Scientist: How does a binder cover a surface where greasy methionine and leucine side chains lie among charged arginines and aspartates?

Colleague: It has to shield the hydrocarbon while leaving the charges with water or a partner. That is the problem for this 85-residue minibinder against a DUF3768 domain-containing protein from Rhodobacterales. All structures and outcomes here are computed, not measured.

Scientist: The target sequence is: MTTTLDLDPVKEAELIAGQNDAFRRSILGTTPVANAPQGQFVMTRGVAALGPDAQLALTRRVASFDAFNADSDPHGWHEMGVIDFDGTTVWFKVDLYDVDFMHGSPEPSDPEQTRRVLTLLLPSEY

The starting binder is: MSARMPRYLPRMGTGEIRLSDGSRAHVFFLVRDEDGEVDIEVTVFLFDADGELVGKAVVDSDDNDFELTDDDLAAADELIREALR

The two are predicted to dock like this:
Amino acid sequence: MTTTLDLDPVKEAELIAGQNDAFRRSILGTTPVANAPQGQFVMTRGVAALGPDAQLALTRRVASFDAFNADSDPHGWHEMGVIDFDGTTVWFKVDLYDVDFMHGSPEPSDPEQTRRVLTLLLPSEY
Amino acid sequence: MSARMPRYLPRMGTGEIRLSDGSRAHVFFLVRDEDGEVDIEVTVFLFDADGELVGKAVVDSDDNDFELTDDDLAAADELIREALR
Repeated sequence: MTTTLDLDPVKEAELIAGQNDAFRRSILGTTPVANAPQGQFVMTRGVAALGPDAQLALTRRVASFDAFNADSDPHGWHEMGVIDFDGTTVWFKVDLYDVDFMHGSPEPSDPEQTRRVLTLLLPSEY
Repeated sequence: MSARMPRYLPRMGTGEIRLSDGSRAHVFFLVRDEDGEVDIEVTVFLFDADGELVGKAVVDSDDNDFELTDDDLAAADELIREALR
């Protein structure tokens, strides 16, 4: 595995965004994503309290999400999105950790050194 | 967020299965693990050929729109086991 990559920032952001897209799409569990980045999907108590219908619908919205913009995703990493769910605003965010989930990834573009957590949350829980 | 992953948040996943009657269904699950006490909440959503939700069954509930056979439960368990591997 590459120990350090000297990517220009635009190409690094495109690589990370593609990795985040692959990870996010794997939330559905219906389409195999070969070599998808490793990680977990979680939700806050506020989102869970919306009930199983909402939980499933939000999961499907996350997988199909493509409405990234500079306000919610200023680095272009596809790491945060805003979902309008029947008048309720729900956010998702992707945090990139080291392999032990203890600190930020030492090399975000390297999937072997990176573990992702996608969180569904209400704005009030941020 | 915090520097550490919050371990108390439920892990979640979903996947598609075919029920024993050939119907399309999505399994949604939440896994809570508190001090080694693992609890998995499982919901099966039934969809028609047009992709519209027509029913919901929560595992171990007696207030469901349809019944889950033992084969249906086994298919859901296999999907969850594969997802958590």

Each variant makes substitutions in the running best binder. What about T14W+L30N, where T14 in strand 1 touches target L28 and L30 in strand 2 touches target M43?

Colleague: It scores below the start. The variant has no reliable placement on the target, so contacts cannot explain why, and neither substitution can be blamed alone.

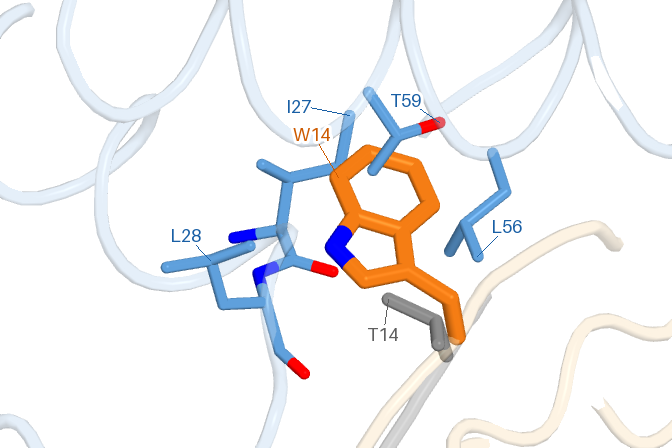
T14W overlaid on the earlier pose, with the old side chain gray, the new one orange, and target I27, L28, L56 and T59 blue. Here and below, any dashes link polar atoms that lie close in one sampled model; a bond that most other predictions lack is treated as absent in the text.

Scientist: And R4S+E16F? Loop residue R4 rests on target M102, and E16 in strand 1 grazes target T30.

Colleague: The pair is predicted to be tolerated, without gain. S4 brushes target Y97, F16 lies against target T30, and binder H26 hydrogen-bonds to the backbone of target L28. Gains and losses may cancel.

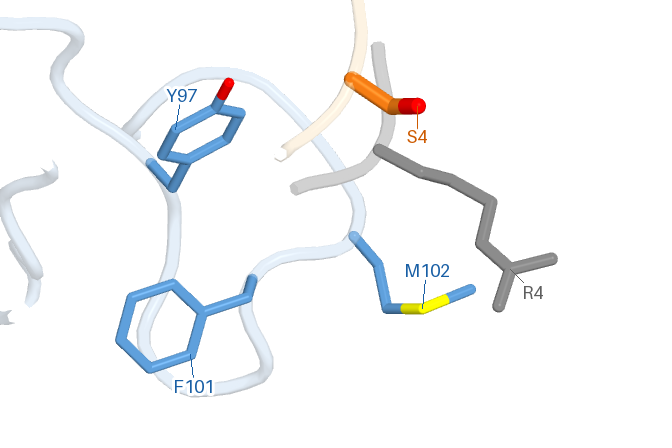
R4S near target Y97, F101 and M102.

Scientist: R11, in strand 1, leans on target Q40. What does R11D do?

Colleague: It is expected to be a weaker binder. Its pose is uncertain, so blaming the shorter side chain or reversed charge is only a guess.

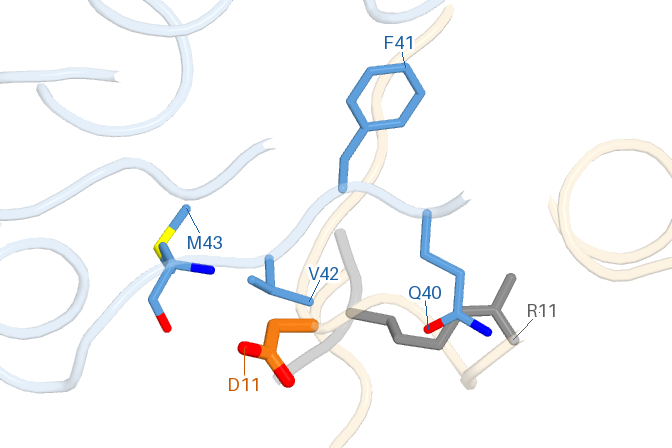
R11D overlaid on the earlier pose, beside target Q40, F41, V42 and M43.

Scientist: What about Y8W, at a loop position that just reaches target R45?

Colleague: It scores level with the start. W8 finds no lasting contact, so the larger ring seems to add nothing.

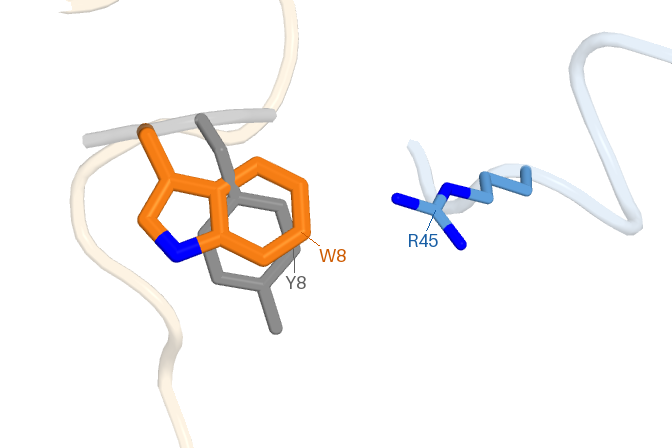
Y8W with target R45.

Scientist: R32, in strand 2, skims target A48. How does R32F fare?

Colleague: It scores far above the start and becomes the running best. F32 settles against target R45, as does binder P10. The substitution probably removes repulsion between arginines while giving R45 a flat ring to lie on.

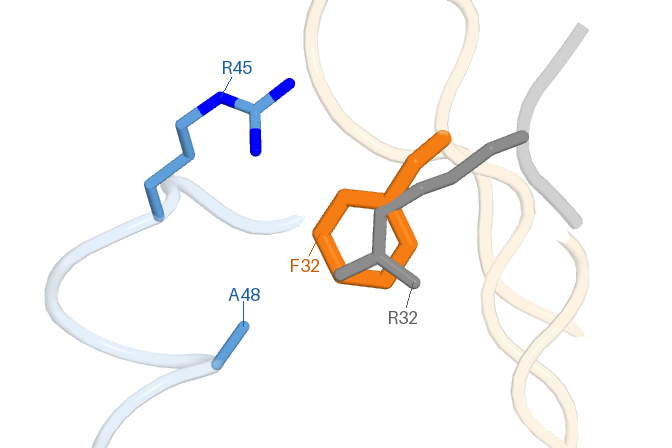
R32F beside target R45 and A48.

Scientist: In the same strand, E34 forms a salt bridge with target R45. What about E34D?

Colleague: The modelled interface holds steady. D34 keeps the bridge, so a shorter acid apparently suffices, but E34 stays.

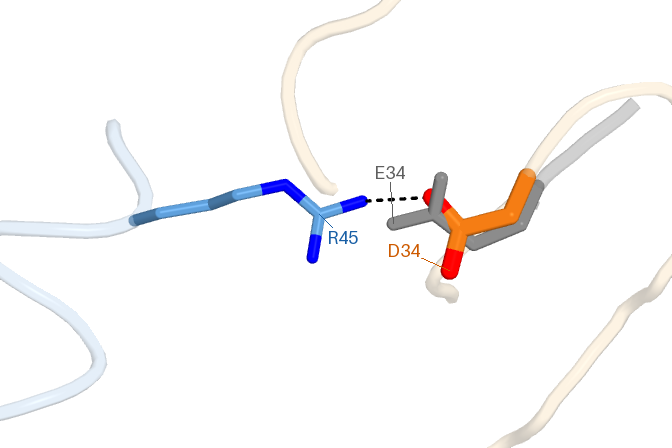
E34D with target R45.

Scientist: And M5H+F47L? In the running best, loop residue M5 touches target M102, and F47 in strand 3 lies on target R60.

Colleague: The modelled interface improves, and both are carried forward. H5 hydrogen-bonds to the backbone of target F101, L47 only grazes target R60, and binder R4 loses a backbone hydrogen bond to target Y97. The new bond may outweigh the losses, but this variant cannot separate the substitutions.

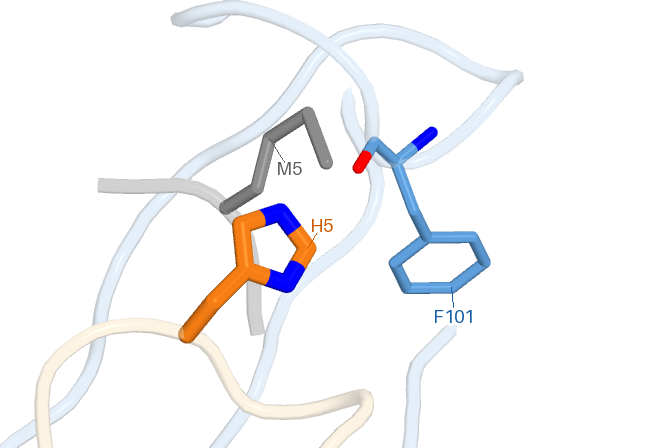
M5H near target F101, with the old binder overlaid on the new pose.

Scientist: Binder L30 sits against target M43. What happens with L30Y?

Colleague: It is predicted to be severely damaging. Y30 reaches target M43 and A48, and binder D33 gains a backbone hydrogen bond to target R45. However, binder P6, L9 and P10 lose contact with target Y97, T44 and R45, respectively. The bulkier ring may pry that loop away.

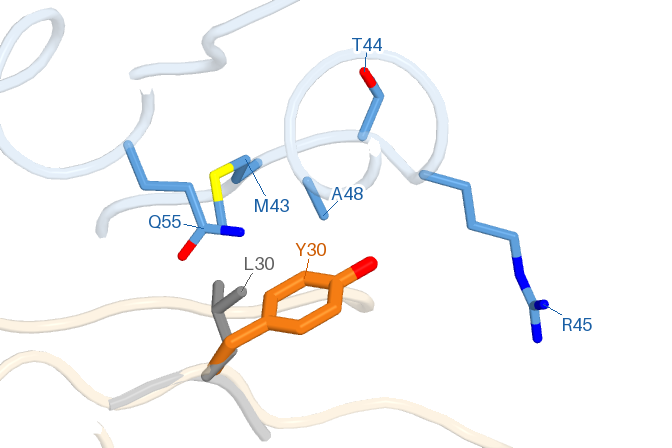
L30Y among target M43, T44, R45, A48 and Q55.

Scientist: M12, in strand 1, touches target I27, F41, V42 and T59, and its backbone hydrogen-bonds with that of F41. What about M12Y?

Colleague: It scores about the same and is not kept. Y12 retains those interactions and adds target M43 and L120. There seems to be room for a ring, though extra contacts bring no predicted benefit.

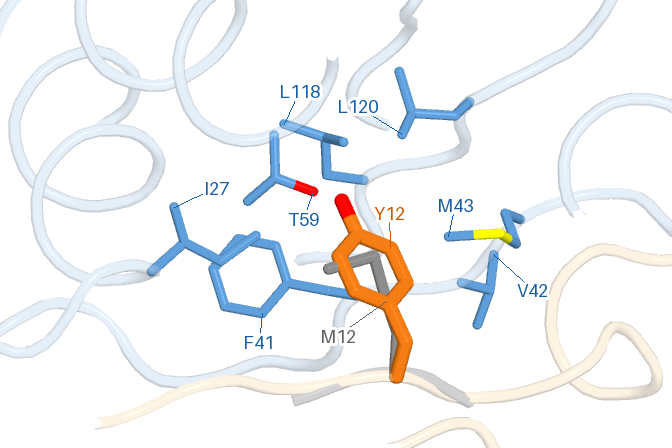
M12Y among target I27, F41, V42, M43, T59 and L120.

Scientist: And R11W, replacing the arginine beside target Q40?

Colleague: The modelled interface deteriorates. W11 still meets Q40, but binder M12 loses target T59. Since aspartate also fares worse, arginine's flexible reach or positive charge may matter.

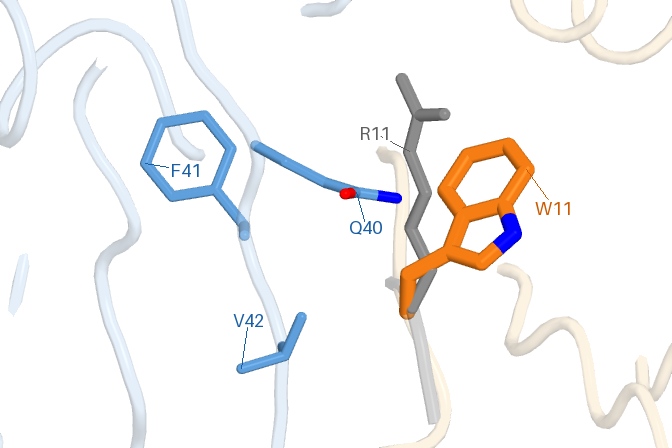
R11W beside target Q40, F41 and V42.

Scientist: L30F+E34K changes the leucine on target M43 and the acid paired with target R45. How does it score?

Colleague: Far below the running best. F30 touches target M43 and A48, while K34 has no stable partner. Binder P10 and F32 lose target R45, and binder T43 loses target P52. Crowding and charge repulsion are both plausible, and their shares are unknown.

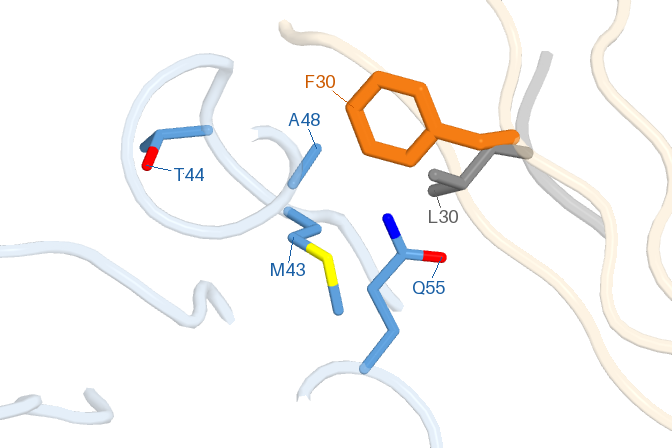
L30F among target M43, T44, A48 and Q55.

Scientist: What about P6Y+K56H? Loop residue P6 touches target Y97 and V117, and K56 in strand 4 forms a salt bridge with target D53.

Colleague: Predicted binding hardly moves, so neither is kept. Y6 adds target F101, while H56 touches target P52 and hydrogen-bonds to D53. Binder F28 loses target L56. These may be roughly even trades.

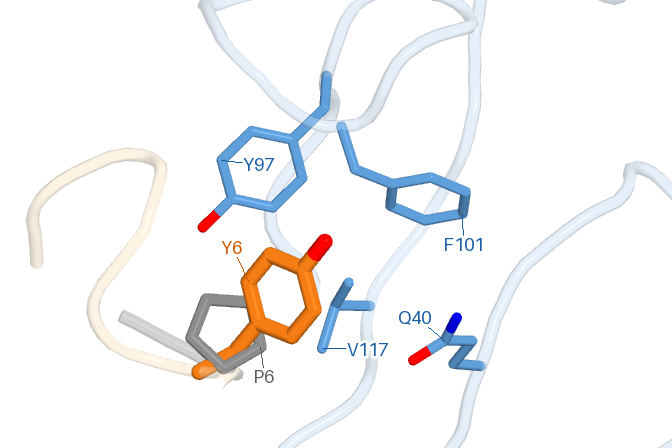
P6Y near target Q40, Y97, F101 and V117.

Scientist: F28, in strand 2, lies across target M43, Q55 and L56. What does F28Y do?

Colleague: That variant is expected to be a weaker binder. Of those partners, Y28 keeps only Q55. The added hydroxyl probably fits poorly in this largely nonpolar patch.

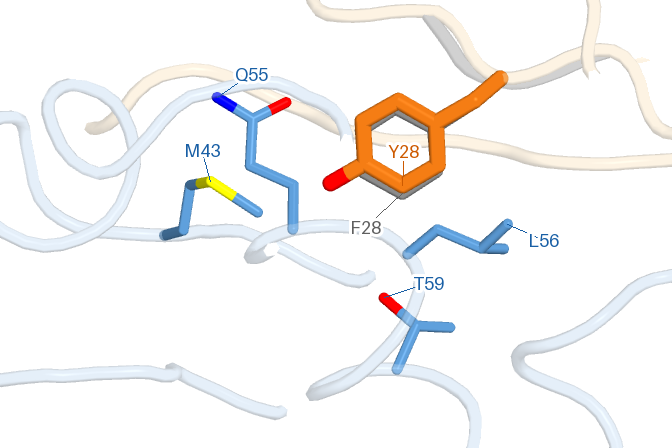
F28Y among target M43, Q55, L56 and T59.

Scientist: And M1Y+L9V, both in the opening loop? M1 has no regular partner, while L9 spans target V42 and T44.

Colleague: The modelled interface deteriorates sharply. Y1 remains unengaged, V9 keeps only target V42, binder P6 loses target Y97 and V117, and binder F28 loses target L56. Valine may be too short to anchor the loop, although its effect is not isolated.

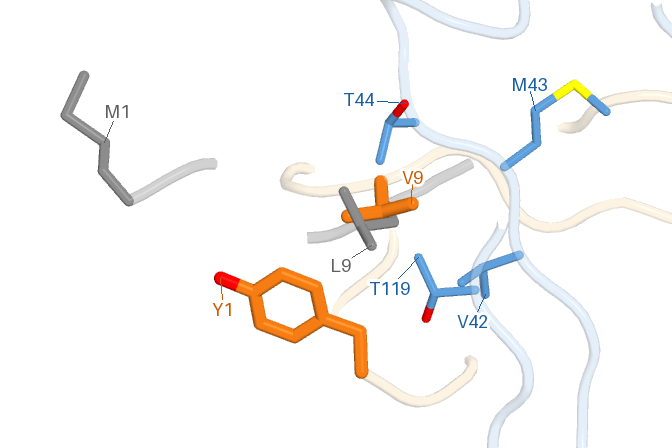
M1Y+L9V with target V42, M43, T44 and T119.

Scientist: H26, in strand 2, lightly brushes target L28, L56 and R60. What about H26L?

Colleague: It is predicted to be advantageous and joins the running best. L26 rests against target L56, which likely suits a hydrocarbon neighbour better than a polar ring.

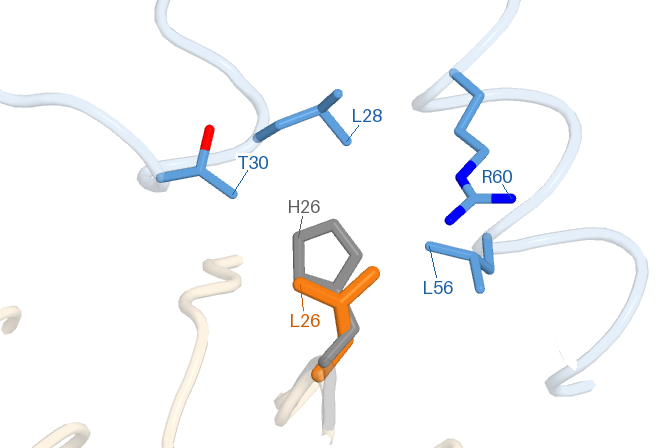
H26L near target L28, T30, L56 and R60.

Scientist: Binder F28 now touches target M43, Q55, L56 and T59. How does F28L fare?

Colleague: It scores level, and F28 stays. The leucine retains target Q55 and L56, suggesting that nonpolar character matters more here than aromaticity.

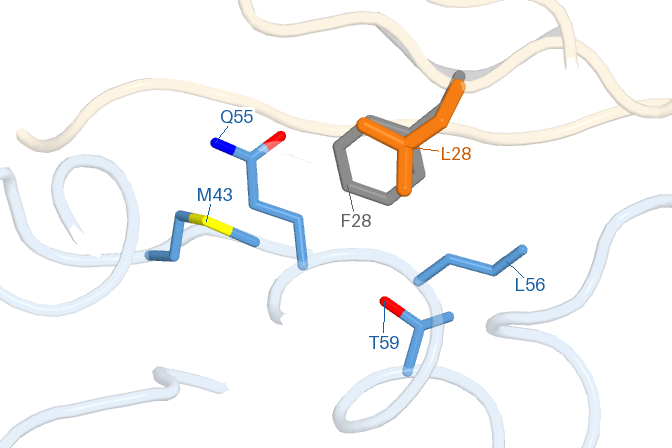
F28L among target M43, Q55, L56 and T59.

Scientist: What about K56H alone, replacing the lysine paired with target D53?

Colleague: It is predicted to be tolerated, but is not adopted. H56 again touches target P52 and hydrogen-bonds to D53, perhaps compensating for the salt bridge. Binder L26 and F28 lose target L56, while binder T14 gains a hydrogen bond to the backbone of target G29.

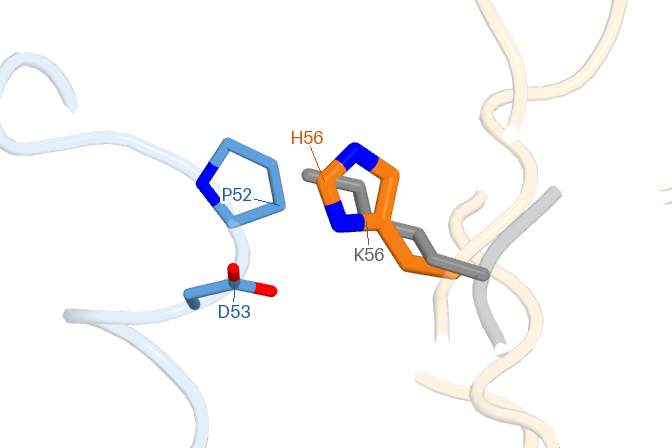
K56H beside target P52 and D53.

Scientist: Binder L47 scarcely reaches target R60. What does restoring phenylalanine with L47F do?

Colleague: Expected binding is essentially unchanged, so L47 stays. F47 lies on R60 again, and contacts elsewhere are both gained and lost. This hints that M5H drives the gain from M5H+F47L, although the background now includes H26L.

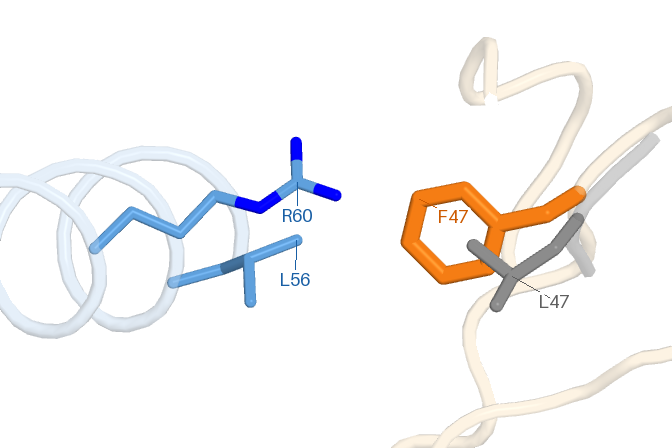
L47F near target L56 and R60.

Scientist: Which design is best overall?

Colleague: The one carrying M5H+H26L+R32F+F47L, which scores far above the start and has a confidently modelled interface. Its sequence is: MSARHPRYLPRMGTGEIRLSDGSRALVFFLVFDEDGEVDIEVTVFLLDADGELVGKAVVDSDDNDFELTDDDLAAADELIREALR

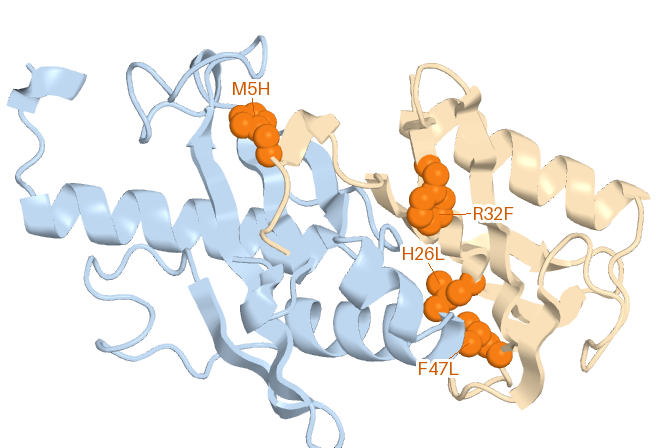
The final complex, with the target pale blue, the binder pale orange, and side chains that differ from the start as orange spheres.

Scientist: So what does this target want from a binder?

Colleague: The predictions favor a closely fitted nonpolar face with complementary charges around it. Most clearly, target R45 prefers phenylalanine to arginine at binder position 32, with either acid at 34 supplying a salt bridge. Leucine at binder 26 suits target L56, and leucine at 30 suits target M43. Position 28 accepts phenylalanine or leucine, and 12 accepts methionine or tyrosine.

The backbones of binder P10 and M12 pair with target M43 and F41, and the predictions favor keeping L9 and R11 alongside. Histidine at 5 looks useful, though in the final model it rests on target Y97, leaving the reason uncertain. Binder T43 and F45 cover target P52 but are untested, and lysine or histidine at 56 can partner target D53.

The predictions argue against tyrosine at binder 28 or 30 and against aspartate or tryptophan at 11. Phenylalanine or asparagine at 30, lysine at 34, tryptophan at 14 and valine at 9 are also suspect, though each appears only alongside another substitution.